# Substitutions in a minibinder against a calcineurin-like phosphoesterase

The target surface covered by this 63-residue minibinder is largely helical, with exposed aromatic and aliphatic side chains bordered by charged ones. It belongs to a calcineurin-like phosphoesterase domain-containing protein. Every structure and binding effect described here is computed rather than measured.

Target sequence: MGAVSPGAQNKEIVMRLRVLSDLHLEHFDEGRELPEVASDAVILAGDIHREAEGLAWAAARFADQPIIYVPGNHEFYGTSMPVLRDTLAQEAERLGIHLLDNRSLTLNGVRFHGTTLWTDFDLYAGEPDNDPALTDQKARWLMPDFSIIEQPAGEAFSPLESQRLHAKALAWLEAELAEPFDGPRVVVSHHAPLAECIPPRYRGDALSPAFASHLPALMGRADCGSTAMSTSRWTWRSPAPVSSPTPGATPESSNPRCSCRTSPSSSERRPHGW

Starting binder: MKELVKEKLKEYLERYHPDATISVEFSPSKDNVLDVSVNGEEFEIPIDEILQMDPLSFRIGLN

The predicted pose of the binder on its target:
């Protein structure tokens, strides 16, 4: 749970954001219990369910609240990305959900930028233990992303294609952040934009570049007017709490939100908890 | 317990790569490491790394 606000800085705009990701409802036949948390908007940062099913679930669960939804890699499992993007757009419009797939939204004075982001597979570039061939092998053989997603249509998704999607998303996001805005910004991504978002037990792991990129310059640009980030890594590093996909109440406890300000900015922005 | 991890990893790989030639064996020289071959591509994976993989993703091959 988190609020954009109340940290140290005086906010003329206060908006409590409930951030959830990596619920993986496709694996919980009886659903998952979530605690009651007061919020002004709900952010679903990917890997909620397969395909468009997370949209219907979200509309029912969070009725009467604005819902922002960013697709994760699991939404695309078993599908073609272009086809699912069309389905997601149609369903989100029908349900009144703000689907942010390389898109922005201003809500109550806060500007949200949403992107799956993907990864550039460059997390360890320049480090002595970098082994990009091993990362590529492990990704292609161990991650379902690269066997059961099609992108482009008719072709298996690949680490190279992930890099292409990441470059497109990053160019879009940089352009959005370059536009002036007098108010807080929140960037929502599924894949992690900083090495610090990787749980310590996975640091140095050959497969981590498939889950995170290190984009500190982007974070500094997002600091104009106060910004928050949210990411998730359930697909790869969801630890002991999800190790037993037992039906039961696992409220965001398996949702390891990256702190909005996991790295102290040298421009000392506001703090607070999410 | 090591035998189960080896069997489950092979089963997982076969589920997602049903047309591949797959071999998963204990490393002859390193404790707690599996040697994996898929269509002639070889890599090692420590058993601890497998145990730390997202159990939902690891189990997906069973569904």
């Amino acid at each position: 749970m988190g609020a954009v606000s109340p940290g140290a800085q005086n906010k003329e705009i206060v908006m409590r954001l409930r951030v959830l990701s990596d619920l993986h409802l496709e694996h919980f036949d009886e659903g998952r219990e979530l605690p009651e948390v007061a919020s002004d908007a709900v952010i679903l940062a990917g890997d909620i369910h397969r395909e468009a099913e997370g949209l219907a679930w979200a509309a029912a669960r969070f009725a009467d609240q604005p819902i922002i939804y960013v697709p994760g890699n699991h939404e695309f499992y078993g599908t073609s990305m272009p086809v699912l993007r069309d389905t997601l757009a149609q369903e989100a419009e029908r349900l009144g959900i703000h689907l942010l797939d390389n898109r922005s939204l201003t809500l109550n004075g806060v500007r949200f930028h949403g992107t799956t982001l993907w990864t550039d597979f460059d997390l360890y570039a320049g480090e002595p233990d970098n082994d990009p061939a091993l990362t590529d092998q492990k990704a292609r053989w161990l991650m379902p992303d690269f066997s059961i997603i099609e992108q482009p249509a008719g072709e298996a998704f690949s680490p190279l294609e992930s890099q292409r999607l990441h470059a497109k998303a990053l160019a879009w996001l940089e352009a959005e952040l370059a536009e002036p805005f007098d108010g807080p910004r929140v960037v929502v991504s599924h894949h992690a934009p900083l090495a610090e978002c990787i749980p310590p037990r996975y640091r140095g792991d050959a497969l981590s570049p498939a889950f995170a990129s290190h984009l500190p310059a982007l974070m500094g640009r997002a600091d104009c007017g106060s910004t928050a980030m949210s990411t998730s890594r359930w697909t790869w590093r969801s630890p002991a709490p999800v190790s037993s996909p037992t039906p039961g109440a696992t409220p965001e406890s398996s949702n390891p939100r990256c702190s909005c300000r996991t790295s102290p900015s040298s421009s000392e922005r506001r703090p607070h908890g999410w | 317990m090591k035998e189960l991890v080896k069997e489950k990893l092979k089963e997982y790989l076969e589920r997602y790569h049903p047309d591949a030639t797959i071999s998963v064996e204990f490393s002859p020289s390193k404790d707690n490491v599996l040697d994996v071959s898929v269509n002639g591509e070889e890599f090692e994976i420590p058993i601890d790394e497998i145990l730390q993989m997202d159990p939902l993703s690891f189990r997906i091959g069973l569904n």

Each round introduces substitutions into the parent sequence, the best design up to that point.

## Round 1

The substitutions are p.Tyr16Asn, p.Ser29Asp and p.Gln52Glu. Binder Tyr16, in helix 1, rests against target Pro144 and Ile148; loop residue Ser29 has no lasting partner; and Gln52, in helix 2, makes a backbone hydrogen bond to target Tyr202. The variant ranks worse. The binder shifts, Glu52 pairs with target Arg201, and Asn16 only grazes the surface. Lost aromatic packing may contribute, but the three effects cannot be separated.

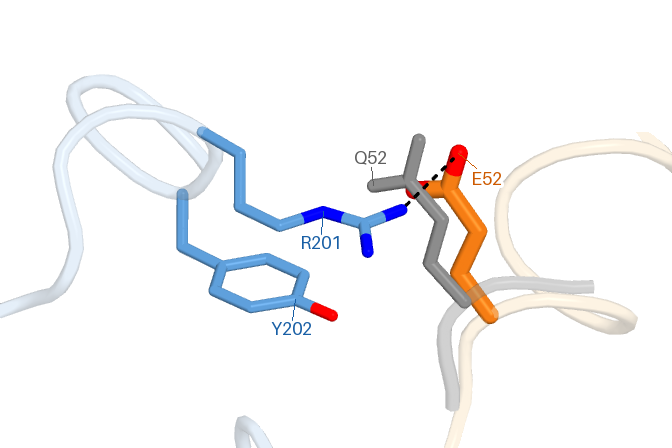
Binder p.Gln52Glu beside target Arg201 and Tyr202, with the old side chain gray, the new one orange and target residues blue. The close-ups each come from a single predicted structure, whose polar contacts are dashed; the discussion ignores those that don't recur across predictions.

## Round 2

Here p.Pro46Val, in strand 3, accompanies p.Ser57Ala, in helix 3. The original residues brush target Lys138 and His74, respectively. Predicted binding is essentially unchanged, and the parent sequence stays. Neither new side chain holds a contact. As the binder shifts, Tyr12 and Leu13 lose packing while Ile45 settles against target Leu142, so gains may offset losses.

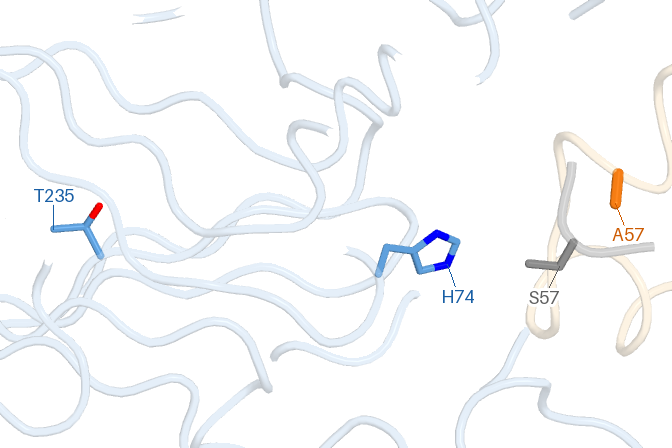
Binder p.Ser57Ala with target His74 and Thr235.

## Round 3

This round combines p.Gln52Met with p.Asp54Leu. Binder Gln52 hydrogen-bonds through its backbone to target Tyr202, whereas Asp54, in helix 3, lacks a stable contact. The result is a predicted loss. In the shifted complex, Met52 lies against target Tyr202 and Leu54 skims target Trp274. The added hydrophobic surface may be too poorly buried to repay the lost polar interaction.

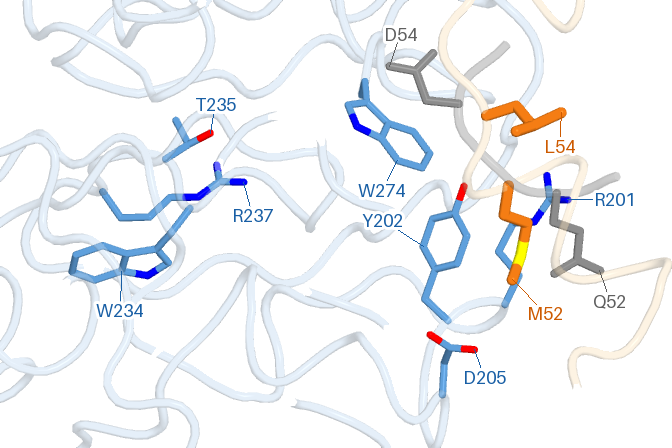
Binder p.Gln52Met and p.Asp54Leu, with target residues including Tyr202 and Trp274.

## Round 4

The next pair is p.Val38Pro and p.Asp54Glu. Binder Val38, in strand 2, contacts target Trp141, while Asp54 has no regular partner. The variant comes out ahead in the prediction and becomes the parent sequence. Pro38 keeps the tryptophan contact, and Glu54 forms a salt bridge with target Arg201. The binder also repositions, bringing Ala20 and Asn39 onto target Trp141 and Arg59 onto target Pro144. Proline's rigidity or glutamate's longer reach could favor this arrangement.

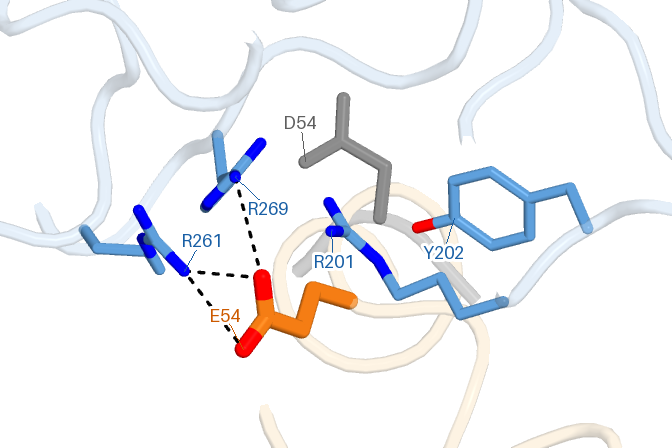
Binder p.Asp54Glu with target Arg201 and Tyr202, the old binder superimposed on the new pose.

## Round 5

The substitutions p.Tyr12Ser, p.His17Ile and p.Phe58Ser replace three rings. Binder Tyr12, in helix 1, and loop residue His17 pack against target Leu142 and Trp141, respectively, each hydrogen-bonding to its partner's backbone. Phe58, in helix 3, grazes target Arg270. The combination is predicted to weaken binding greatly. No reliable binding arrangement emerges, so new contacts cannot be assigned. Serine is much shorter than tyrosine and isoleucine's side chain cannot hydrogen-bond, so two anchors plausibly disappear together.

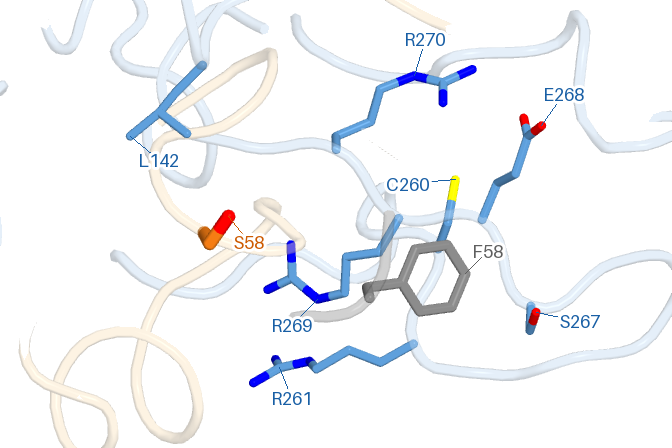
Binder p.Phe58Ser overlaid on the earlier design's pose, with target residues including Arg269 and Arg270.

## Round 6

This variant carries p.Leu13Lys, p.Glu49Asp and p.Phe58Leu. Binder Leu13, in helix 1, touches target Trp141; Glu49, in helix 2, pairs with target Lys138 near the like-charged Asp205; and Phe58 brushes target Arg270. It is a far poorer predicted binder, and its placement on the target is uncertain. A charge at a hydrophobic contact and a shortened salt-bridge partner are both possible causes.

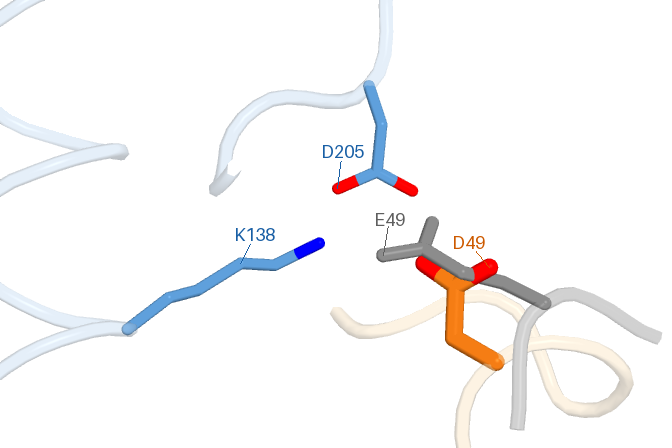
Binder p.Glu49Asp overlaid on the earlier design's pose, with target Lys138 and Asp205.

## Round 7

Now p.Tyr16Asn appears with p.Glu42Ser and p.Ile45Leu. Binder Tyr16 covers target Pro144 and Ile148, loop residue Glu42 makes a backbone hydrogen bond to target Gln137, and Ile45, in strand 3, lightly touches target Lys138 and Leu142. The outcome is a predicted gain, and all three enter the parent sequence. Leu45 packs against target Leu142, Ser42 preserves the backbone bond, and Asn16 only skims target Ser147 and Ile148. Leucine's shape may fit this patch better, although its contribution is not isolated. Asn16, also present in round 1, is evidently tolerable in this setting.

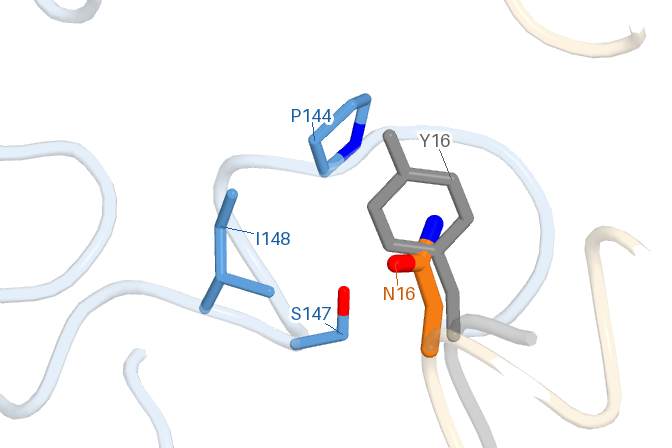
Binder p.Tyr16Asn with target Pro144, Ser147 and Ile148.

## Round 8

The substitutions are p.Val5Ile and p.Phe58Tyr. Binder Val5, in helix 1, makes no sustained contact, while Phe58 now rests on target His272. The variant ranks about level and is not retained. Ile5 remains unengaged, and Tyr58 brushes target His27 and Pro271, suggesting that this ring's exact placement matters little.

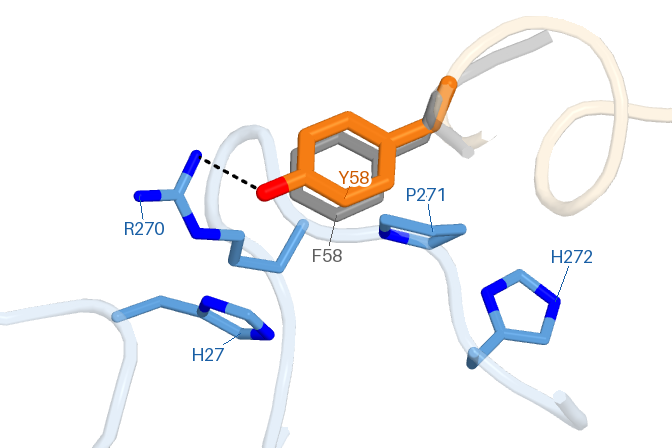
Binder p.Phe58Tyr with target His27, Pro271 and His272.

## Round 9

Here p.Phe58Tyr is paired with p.Asn63Asp. Binder Phe58 lies against target His272, and the terminal Asn63 has no steady partner. The prediction scarcely moves, leaving the parent sequence in place. Tyr58 keeps the histidine contact and Asp63 stays free, consistent with either aromatic ring serving at position 58.

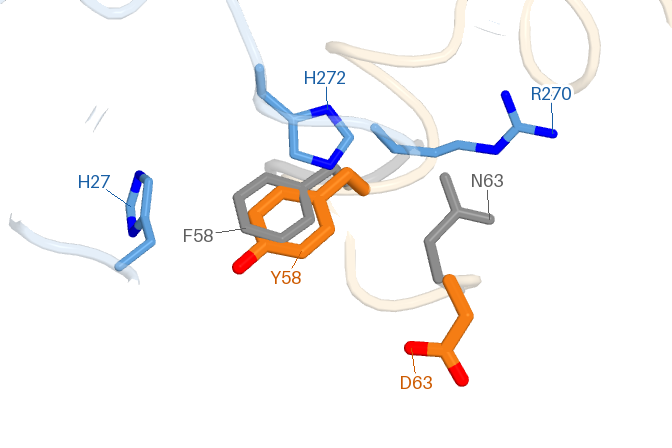
Binder p.Phe58Tyr and p.Asn63Asp with target His27, Arg270 and His272.

## Round 10

This round introduces p.Leu13Pro and p.Pro55Phe. Binder Leu13 contacts target Trp141, and Pro55, in helix 3, contacts target Trp274. A large predicted loss follows, with no dependable model of the complex. Proline lacks the amide hydrogen needed within a helix and may disrupt helix 1, while the bulky Phe55 could crowd its site.

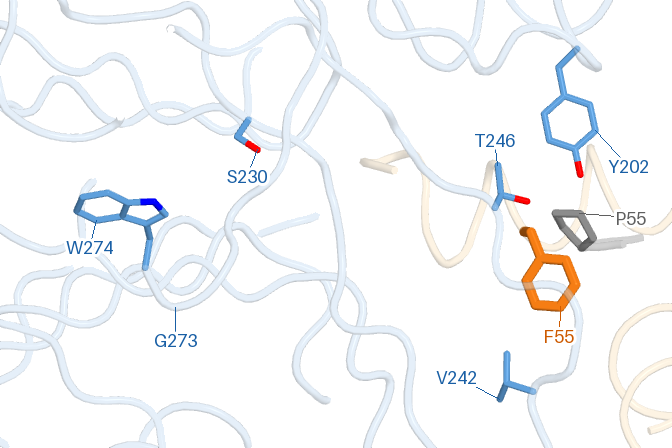
Binder p.Pro55Phe with target residues including Tyr202, Gly273 and Trp274.

## Round 11

Next come p.Leu45Glu and p.Asn63His. Binder Leu45 sits against target Leu142, whereas Asn63 is unengaged. The variant comes out behind in the prediction. Glu45 forms a salt bridge with target Lys138, but binder Glu49 loses its own, and His63 finds no partner. The design apparently gives up hydrophobic packing merely to exchange one ion pair for another.

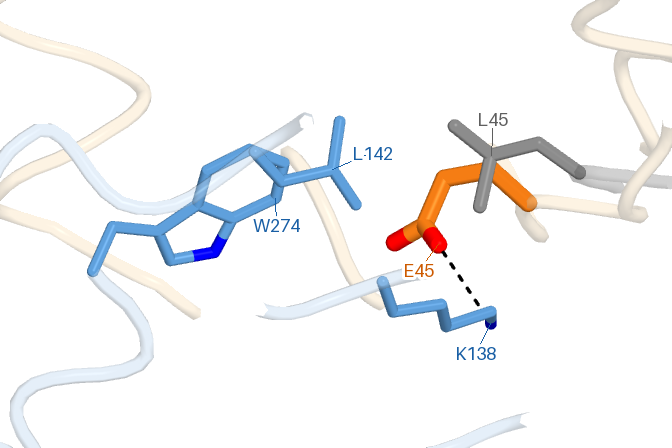
Binder p.Leu45Glu with target Lys138, Leu142 and Trp274.

## Round 12

The substitutions p.Tyr12Val and p.His17Asp alter the binder residues that pack against target Leu142 and Trp141 and hydrogen-bond to their backbone; His17 also touches target Ser147. The variant ranks far worse. Val12 loses contact, Asp17 touches the tryptophan without the hydrogen bond, and the shifted binder loses the salt bridge from Glu41 to target Arg140. Binder Asn16 picks up a bond to the tryptophan's backbone, seemingly without compensating. Together with round 5, this suggests that at least one original ring is important.

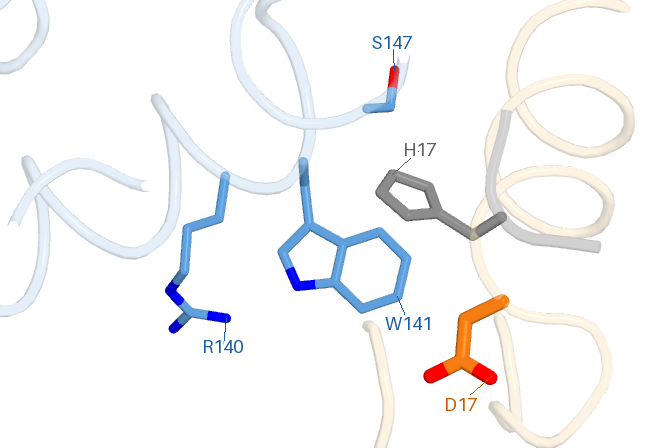
Binder p.His17Asp with target Arg140, Trp141 and Ser147.

## Round 13

This variant combines p.Pro38Ile and p.Glu54Asp. Binder Pro38 lies on target Trp141, and Glu54 now packs against target His272. The pair is predicted to weaken binding markedly. Ile38 retains the tryptophan contact and Asp54 pairs with target Arg201, but binder Tyr12, Leu13 and Ala20 lose their packing. A β-branched residue at position 38, like the original valine, may support the surrounding cluster less well than proline. Position 54 again changes alongside it, however, so the shorter acid may be responsible.

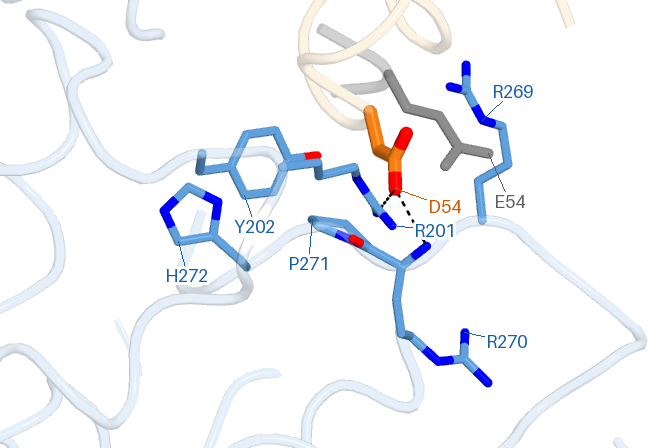
Binder p.Glu54Asp with target residues including Arg201 and His272.

## Round 14

The substitutions are p.His17Asn, p.Ser42Glu and p.Arg59Gln. Binder His17 hydrogen-bonds to target Trp141, and the Ser42 backbone to target Gln137. Binder Arg59, in helix 3, touches target Pro144 and hydrogen-bonds to target His74 and the Trp274 backbone, close to the like-charged target Arg50. The variant is a poorer predicted binder. Glu42 keeps the backbone bond, while Asn17 and Gln59 retain some packing but lose their hydrogen bonds, perhaps because the shorter amides cannot reach.

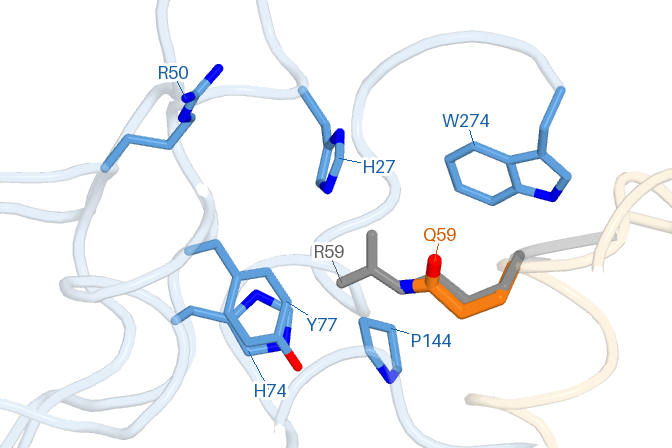
Binder p.Arg59Gln with target residues including Arg50, His74, Pro144 and Trp274.

## Round 15

Here p.Met53Val accompanies p.Asn63Tyr. Binder Met53, in a loop, contacts target Leu207 and Trp274, while Asn63 has no lasting contact. The variant falls far behind in the prediction. Val53 meets target Tyr202 instead, and Tyr63 packs against target His272 and hydrogen-bonds to the backbone of target Gly273. Valine may be too short to fill methionine's site, although an unfavorable effect of the newly engaged terminus cannot be excluded.

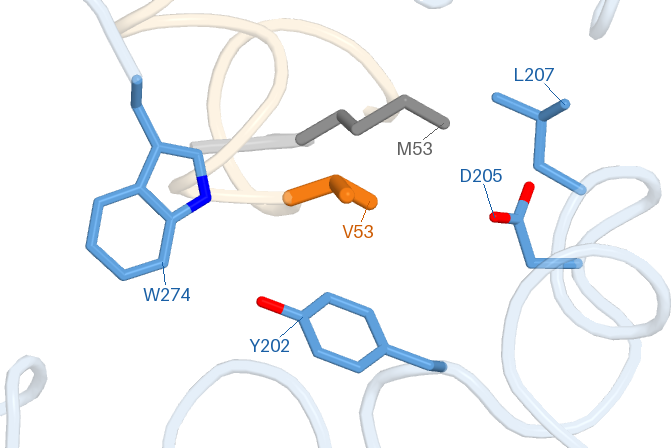
Binder p.Met53Val with target Tyr202, Leu207 and Trp274.

## The resulting design and the target's preferences

The best design is that of round 7, which carries p.Tyr16Asn, p.Val38Pro, p.Glu42Ser, p.Ile45Leu and p.Asp54Glu. It ranks far better than the starting binder, and its interface is predicted with confidence.

Final binder: MKELVKEKLKEYLERNHPDATISVEFSPSKDNVLDVSPNGESFELPIDEILQMEPLSFRIGLN

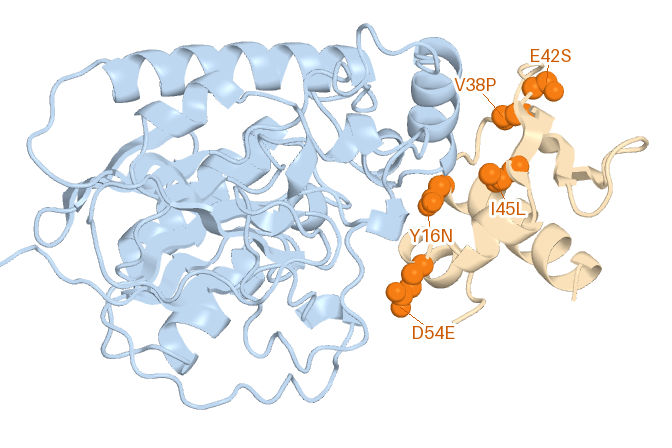
The final complex, with the target pale blue, the binder pale orange and side chains that differ from the start shown as orange spheres.

The predictions favor a binder that encloses target Trp141 and Leu142. Binder Leu13, Ala20, Pro38, Phe43 and Leu45 supply nonpolar packing, while Tyr12 and His17 provide rings that also hydrogen-bond to the target backbone. At the rim, acidic Glu41 and Glu49 meet target Arg140 and Lys138. Around target Trp274 and His272, the favored binder offers a long hydrophobic residue at 53, glutamate at 54, proline at 55, an aromatic ring at 58 and a long hydrogen-bond donor at 59.

Because the substitutions come in groups, these individual preferences remain inferences. The predictions argue against removing the rings at binder positions 12 and 17, placing charge at 13 or 45, putting proline in helix 1, or shortening residues 53 and 59. They also disfavor gaining a salt bridge at the expense of established hydrophobic packing.